Scientist: The target is large ribosomal subunit protein uL11 from Aeropyrum pernix: MVKGSQVKPSTTELLLKAVSAKAPSGDPIHQKIGDLPFEKIVEIAIEKKPDLLAKTLKAAVKTILGSARSIGVTVDGKDPKEVTRQVDEGVYDAVLAKYEEKWEEAEG

The starting antibody Fv, numbered sequentially along each chain, is: VH: EVQLVQSGAEVKKPGASVKVSCKASGYTFTSYYIHWVRQAPGQGLEWIGYITTAFGFPTYARKFQGRVTMTADTSTSTVYMELSSLRSEDTAVYYCARSSSSYGYALDYWGQGTLVTVSS VL: DVQVTQSPSSLSASVGDRVTITCRSSQSLSFFSLKNSLSWYLHKPGKAPQLLIYEASTRASGVPDRFSGSGSGTDFTLTISSLQPEDFATYYCQQNYNTLYTFGQGTKVEIK

Predicted structure:
């Protein structure tokens, strides 16, 4: 029996690579390690769709934002907690709409 | 109503430092990056870097790494750029400009520019 | 680092002429095949630069429709369909595919 597995990067590994950092922040609140545009969070969410429990792009994005916060990565120059509130308030709806088809096409 | 108002012209000697300010108004300061871009006489536009305004986290062009420092003050909605060890080729007009996801992170609004002259 | 190169370096034209300027990137600027991270700016001496086009083909607010952008991947074009007196300026392309920004060297459009 051949075990066909490919090790996919974790969400943390994708975030670290995107900001060119070697490791998460040891103090995420006071010591940031990088910043990403919101659209990069969307890209990671789509790539991670098979590994996420989220059923919508918006929910998946919020999961990635949580991971970014935990390792000291800011998004659009803001705390990911703030960005999460803005996602809930519809601030990013136009951006999210651009990627909805890619989300639907992704395996998961 | 959006405004980016920069500090006035500066004349400096080689080896000195200069600190240029950029005061924002008419929008939510912490929702935008602030960039610095310069143009030396007879030259094109040259990107220096940007700063996250809420956290003061800068990203610099490789050429300026080690000579430039950017800071942000959210209480006054002001960004500062300091360039050290000045040389005559640093003579330029220095612009601040903002970006956000709204215009694909393009530089959608610019300050009026600050002339920095480095001469002996 | 991603480099962008403009052509030509300068050109002479008359009011009413159609003008094209090209910008070539050292690597693809396409994101998910959905957008291209390339912008065009107008710059006159003594004034701040002005954003004309972002994401390769989208006009910024208030920019006249005689300005249009096209292209994808590595090759991009700015077109001015009928040059006006206020359009004599230097034009720059600029990439922002990643966190680092790069301007082209500029194209000066001069009155003939």
């Amino acid at each position: 029996m051949v075990k066909g597995s490919q090790v996919k990067p974790s969400t943390t590994e994708l975030l670290l690579k995107a900001v060119s950092a070697k490791a998460p922040s040891g103090d995420p609140i006071h010591q940031k390690i990088g910043d990403l545009p919101f659209e990069k969070i969307v890209e990671i969410a789509i790539e991670k769709k098979p590994d996420l429990l989220a059923k919508t792009l918006k929910a998946a994005v919020k999961t990635i934002l949580g991971s970014a916060r935990s390792i000291g990565v800011t998004v659009d120059g803001k705390d990911p907690k703030e960005v999460t509130r803005q996602v809930d308030e519809g601030v990013y709806d136009a951006v999210l709409a651009k990627y909805e088809e890619k989300w639907e096409e992704a395996e998961g | 109503e959006v405004q980016l108002v920069q500090s006035g012209a500066e004349v400096k000697k080689p080896g000195a430092s200069v600190k240029v300010s950029c005061k924002a108004s008419g929008y939510t300061f912490t929702s935008y990056y602030i960039h610095w871009v310069r143009q030396a006489p007879g030259q094109g536009l040259e990107w220096i870097g940007y700063i996250t305004t809420a956290f003061g986290f800068p990203t610099y062009a490789r050429k300026f790494q080690g000579r430039v420092t950017m800071t942000a003050d959210t209480s006054t909605s002001t960004v500062y750029m300091e360039l050290s060890s000045l040389r005559s080729e640093d003579t330029a007009v220095y612009y601040c400009a903002r970006s956000s996801s709204s215009y694909g992170y393009a530089l959608d609004y610019w300050g009026q520019g600050t002339l920095v002259t480095v001469s002996s | 680092d991603v480099q962008v190169t403009q052509s030509p370096s300068s050109l002479s034209a008359s009011v009413g002429d159609r003008v094209t300027i090209t910008c070539r990137s050292s690597q693809s600027l396409s994101f998910f095949s959905l957008k291209n991270s390339l912008s065009w700016y107008l710059h006159k001496p003594g004034k701040a630069p002005q954003l004309l086009i972002y994401e390769a083909s989208t006009r910024a607010s208030g920019v006249p429709d005689r300005f249009s952008g096209s292209g994808s991947g590595t090759d991009f074009t700015l077109t001015i369909s009928s040059l006006q007196p206020e359009d004599f300026a230097t034009y720059y392309c600029q990439q922002n595919y990643n966190t680092l920004y790069t301007f082209g060297q500029g194209t000066k459009v001069e009155i003939k």

Colleague: All the structures and outcomes we discuss are computed predictions, and none is a measurement.

Scientist: What does light L34H do?

Colleague: It is predicted to be severely damaging. Leu34, in CDR-L1, rests against target Tyr99 and Lys102. A polar histidine may suit that ring and lysine stem less well, but the mutant has no reliable pose to confirm this.

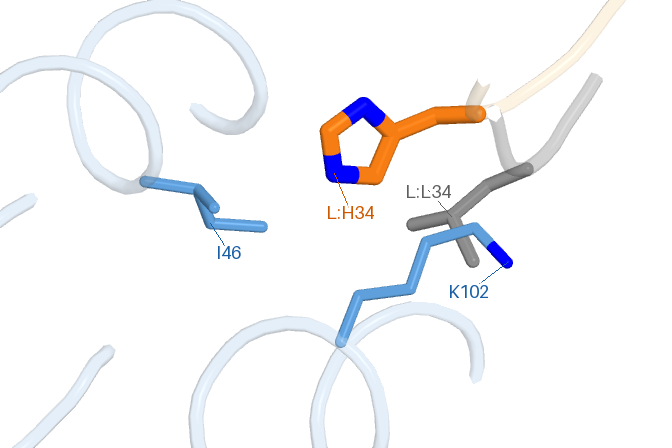
Light L34H near target Ile46 and Lys102, with the old binder overlaid on the new pose, the old side chain gray, the new orange and the target blue. Throughout, dashed lines are the polar contacts of just the one model drawn; the text counts only contacts that most of the models share.

Scientist: And light K35S, next door?

Colleague: That is predicted to be tolerated, without gain, so the parent stays. Lys35 forms a salt bridge with target Glu39, whereas serine touches and hydrogen-bonds to target Tyr99. The exchange appears roughly even.

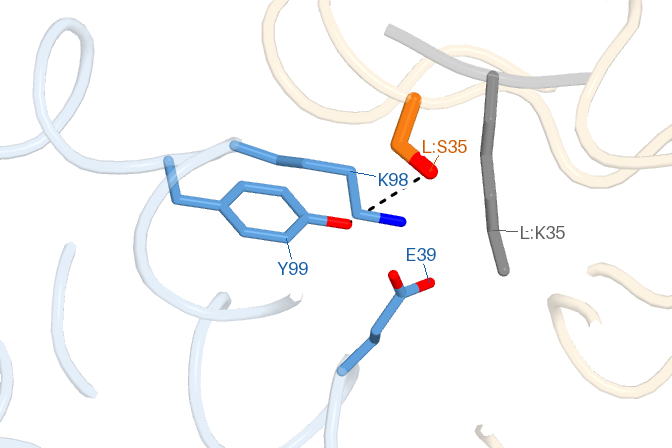
Light K35S with target Glu39, Lys98 and Tyr99.

Scientist: How about light F31E/F32Y/L34E?

Colleague: This mutant is expected to be a weaker binder. The original side chains cover a helical patch of the target that includes Glu39, Glu43, Ile46 and Tyr99. New glutamates could be repelled there, though the pose is uncertain and no single replacement can be blamed.

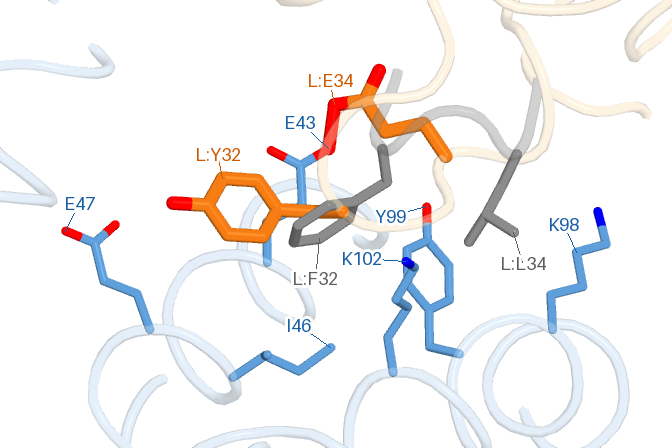
Light F32Y/L34E with target Glu43, Ile46, Tyr99 and Lys102.

Scientist: What of heavy T30E/F55N with light T99K?

Colleague: It comes out behind. Heavy Phe55, in CDR-H2, lies against target Lys32, Thr74 and Gly77 through Asp79, while both threonines only graze the target. Losing the ring is a plausible cause, but there is no dependable structure of the mutant.

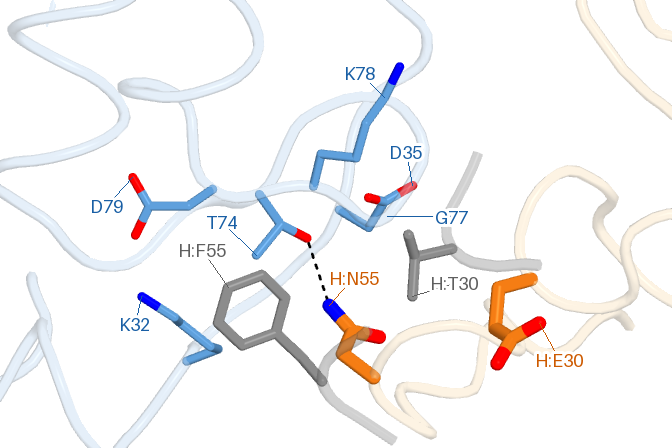
Heavy T30E/F55N with target Lys32, Thr74, Gly77 and Lys78.

Scientist: And heavy Y33R with light F32I/K35S?

Colleague: The prediction puts it level with the parent, which is retained. Heavy Tyr33, in CDR-H1, contacts target Asp35 and Asp76, and arginine forms salt bridges with both. Light residue 32 moves from target Glu43, Ile46 and Tyr99 to Glu47, and light Ser35 trades the Glu39 bridge for a hydrogen bond to target Glu43. Gains and losses may cancel.

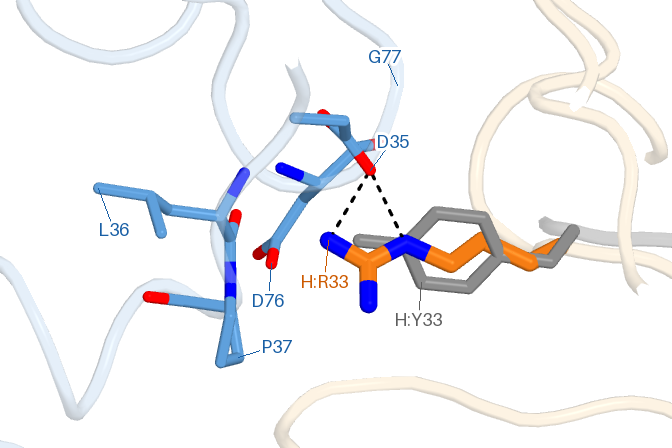
Heavy Y33R with target Asp35, Leu36 and Asp76.

Scientist: What happens with heavy F55S?

Colleague: It probably comes out behind in the prediction. Serine only brushes target Lys32, Thr74 and Gly77, where phenylalanine makes broad contact. That suggests this loop surface needs a large side chain to cover it.

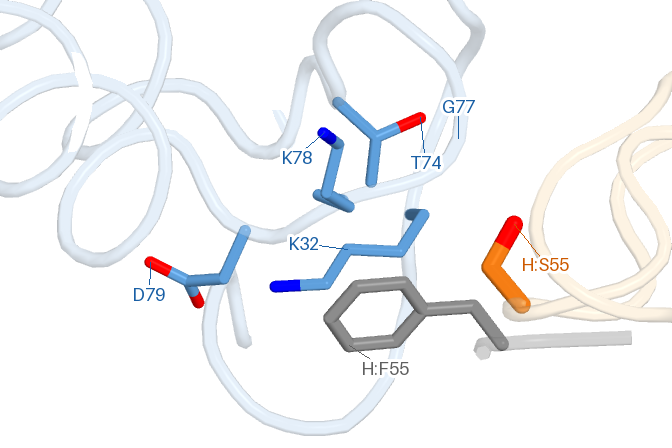
Heavy F55S with target Lys32, Thr74 and Gly77 through Asp79.

Scientist: And light K35V?

Colleague: This is predicted to be highly advantageous, and it becomes the parent. Valine gives up the salt bridge to target Glu39 and sits against target Tyr99. Serine also reaches that tyrosine without benefit, so the gain may come from placing a compact nonpolar group beside the ring.

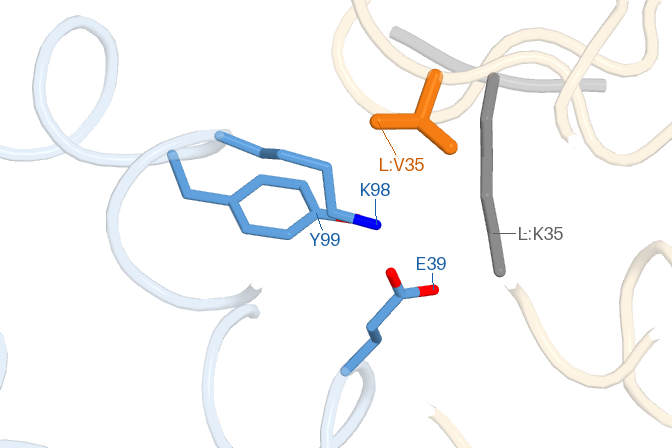
Light K35V with target Glu39, Lys98 and Tyr99.

Scientist: What does light F31N do to that parent?

Colleague: It is predicted to be tolerated, but brings no advantage and is not kept. Phe31 touches target Glu39, Glu43 and Tyr99, while asparagine makes no lasting contact. Light Leu34 picks up target Glu43, so the loop may compensate by rearranging.

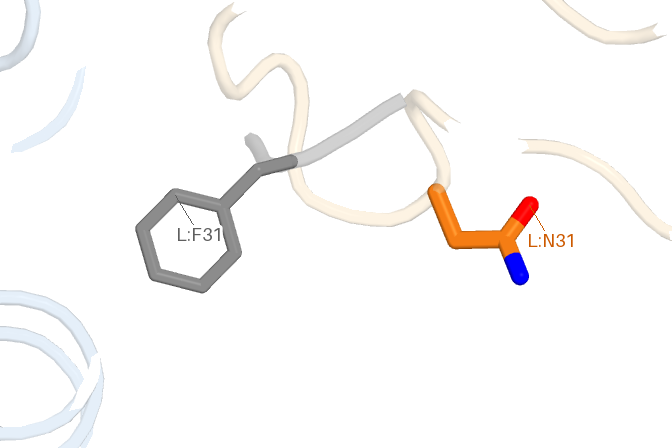
Light F31N, with the old binder overlaid on the new pose and no target residue close enough to draw.

Scientist: And heavy T30E alone?

Colleague: Predicted binding is essentially unchanged, so Thr30 stays. Either side chain at this CDR-H1 position merely skims target Gly77 and Lys78, and the glutamate gains no salt bridge with the lysine.

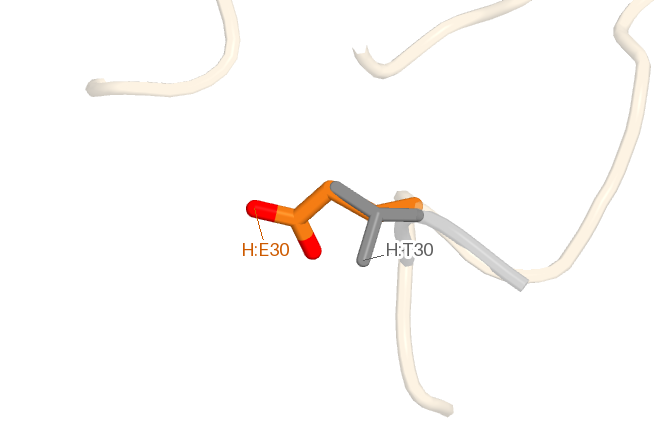
Heavy T30E, with no target residue near enough to show.

Scientist: How does heavy Y33R/F57Y/S101G fare?

Colleague: It comes out far behind. In the parent, Tyr33 hydrogen-bonds to target Asp35, Phe57 lies on target Ile33 and Gly34, and Ser101 in CDR-H3 grazes target Asp76, Tyr92 and Val95. The mutant cannot be placed reliably, leaving the cause unresolved.

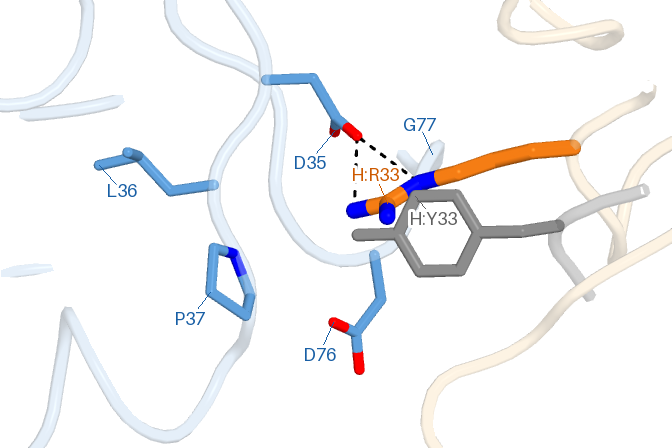
Heavy Y33R with target Asp35, Pro37 and Asp76.

Scientist: What about light F32L?

Colleague: The mutant is expected to be a stronger binder and takes over as parent. Phenylalanine contacts target Glu43, Ile46, Tyr99 and Lys102, and leucine keeps Glu43 and Tyr99. A smaller hydrophobic group may fit more easily, but the contacts alone do not explain the gain.

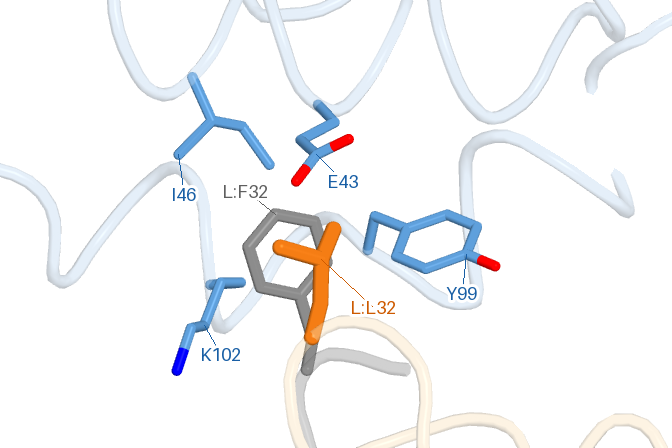
Light F32L with target Glu43, Ile46, Tyr99 and Lys102.

Scientist: And heavy P58T/S101V with light F31L?

Colleague: It comes out ahead, and all three replacements carry forward. Heavy Ser101 hydrogen-bonds to target Asp76 in this parent, whereas valine nestles against target Tyr92 and Val95, a natural match for a nonpolar side chain. Light Leu31 keeps the phenylalanine's partners, and heavy residue 58 has no stable contact either way. The valine's packing could explain the gain, but its contribution is not isolated.

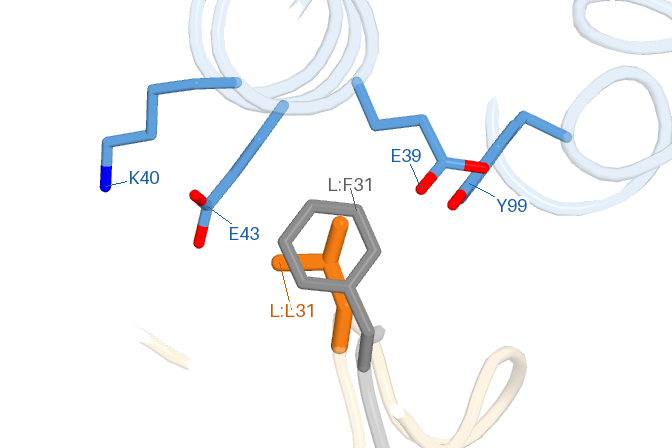
Light F31L with target Glu39, Glu43 and Tyr99.

Scientist: What does heavy V101R do?

Colleague: It is predicted to be very damaging. Arginine forms salt bridges with target Glu39 and Asp76 and still touches Tyr92, but leaves Val95. Light Leu31 and Val35 also lose target Tyr99. Accommodating the long charged side chain seems to cost more in packing than the bridges return.

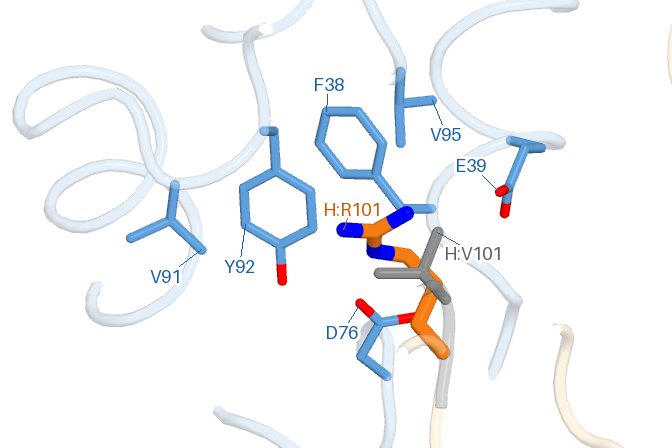
Heavy V101R with target Glu39, Asp76, Tyr92 and Val95.

Scientist: And heavy A54G with light L34P/N96S?

Colleague: A weaker binder is expected. Light residue 34 keeps target Tyr99 but swaps Lys102 for Glu39, while light Leu31 and Leu32 both lose target Glu43. Proline's constrained backbone may reshape the loop, though it is not tested alone. Heavy residue 54 still only grazes target Gly77, and light residue 96 has no steady partner before or after.

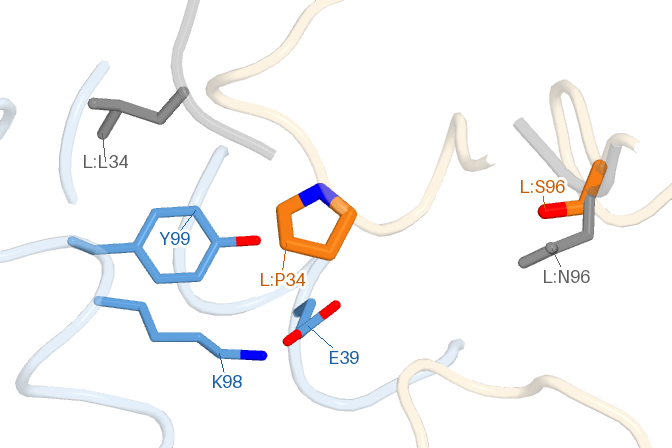
Light L34P/N96S near target Glu39, Lys98 and Tyr99, with the old binder overlaid on the new pose.

Scientist: What about heavy Y33R by itself?

Colleague: It falls far behind in the prediction. Tyrosine's packing against target Asp35 and Asp76, and its hydrogen bond to Asp35, give way to salt bridges with both. Pairing charges means stripping away water, which may make the ring the better choice here. The earlier tolerated mutant containing Arg33 suggests the cost depends on the surrounding sequence.

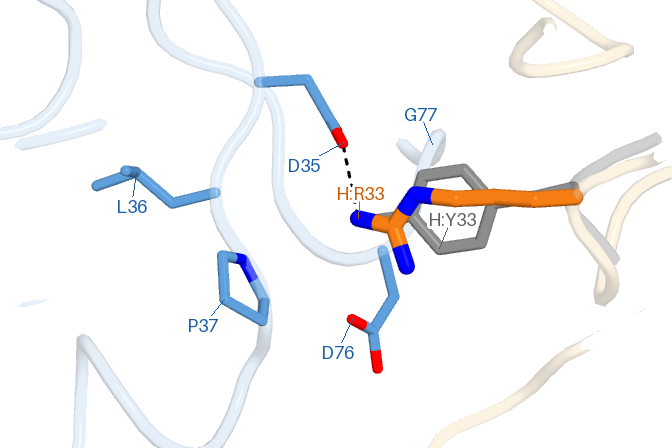
Heavy Y33R with target Asp35, Asp76 and Gly77.

Scientist: And heavy F57I?

Colleague: It comes out slightly ahead and becomes the parent. In CDR-H2, Phe57 touches target Ile33 and Gly34, whereas isoleucine meets target Lys32, Gly34, Asp35 and Thr74. Light Thr99 also gains contact with target Pro37. The branched side chain may follow these loops a little more closely.

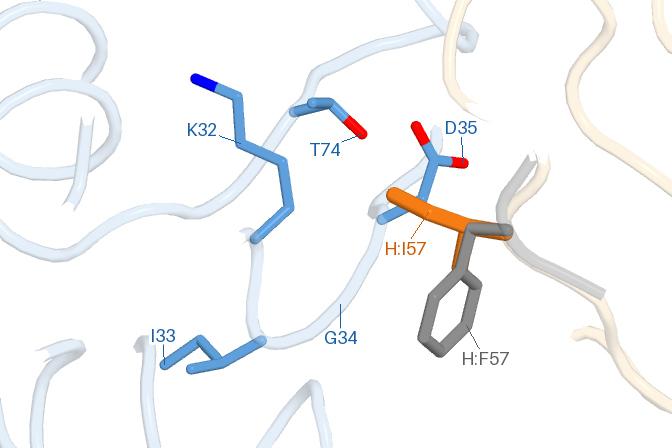
Heavy F57I with target Lys32 through Asp35 and Thr74.

Scientist: How does heavy A54G do alone?

Colleague: It is predicted to be tolerated, with no real change, and the parent keeps alanine. Both residues make only glancing contact with target Gly77, so the methyl group appears to matter little.

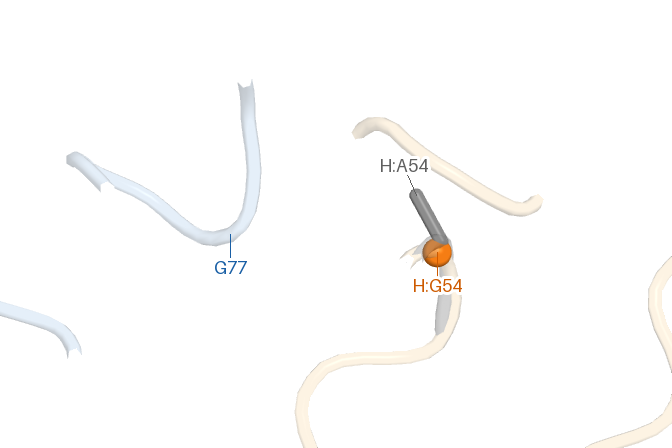
Heavy A54G with target Gly77.

Scientist: And heavy T52Q/I57Y/V101W?

Colleague: That is expected to be a much weaker binder. Thr52 sits against target Asp35 and Gly77, Ile57 against the loop surface beside them, and Val101 against target Tyr92 and Val95. Each replacement is larger, so crowding is plausible, but no trustworthy pose shows where.

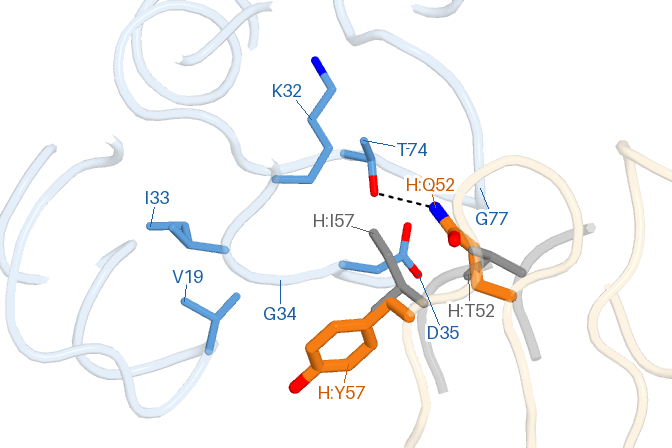
Heavy T52Q/I57Y with target Lys32, Gly34, Asp35, Thr74 and Gly77.

Scientist: Which design is best overall?

Colleague: The one carrying heavy F57I/P58T/S101V and light F31L/F32L/K35V. It comes out far ahead of the starting antibody, with a confidently predicted interface. Its sequence is: VH: EVQLVQSGAEVKKPGASVKVSCKASGYTFTSYYIHWVRQAPGQGLEWIGYITTAFGITTYARKFQGRVTMTADTSTSTVYMELSSLRSEDTAVYYCARSSVSYGYALDYWGQGTLVTVSS VL: DVQVTQSPSSLSASVGDRVTITCRSSQSLSLLSLVNSLSWYLHKPGKAPQLLIYEASTRASGVPDRFSGSGSGTDFTLTISSLQPEDFATYYCQQNYNTLYTFGQGTKVEIK

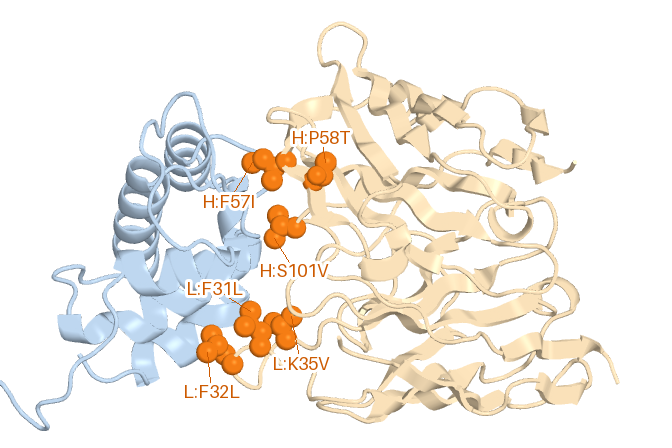
The final complex, with the target pale blue, the binder pale orange and side chains that differ from the start as orange spheres.

Scientist: What does this target want from a binder?

Colleague: The predictions favor modestly sized nonpolar side chains against its helices, despite the many charges there. Light Leu31, Leu32, Leu34 and Val35 gather around target Tyr99, with Val35 giving the clearest single gain and position 31 also accepting asparagine. Heavy Val101 covers target Tyr92 and Val95.

On the target's loops, they favor aromatic rings at heavy Tyr33, against target Asp35 and Asp76, and probably at heavy Phe55, with a slight preference for isoleucine at heavy 57. Small heavy Thr52 stays in contact too. Heavy Tyr105 hydrogen-bonds to target Asp76 and the Phe38 backbone, and light Glu55 pairs with target Lys98, but neither is varied, so their preferences remain open.

The predictions argue against histidine at light 34 and arginine alone at heavy 33 or 101, where new salt bridges accompany large losses. Less directly, they discourage adding glutamates to CDR-L1 or enlarging heavy 52, 57 and 101 together. On this surface, they favor preserving close packing over adding charge pairs.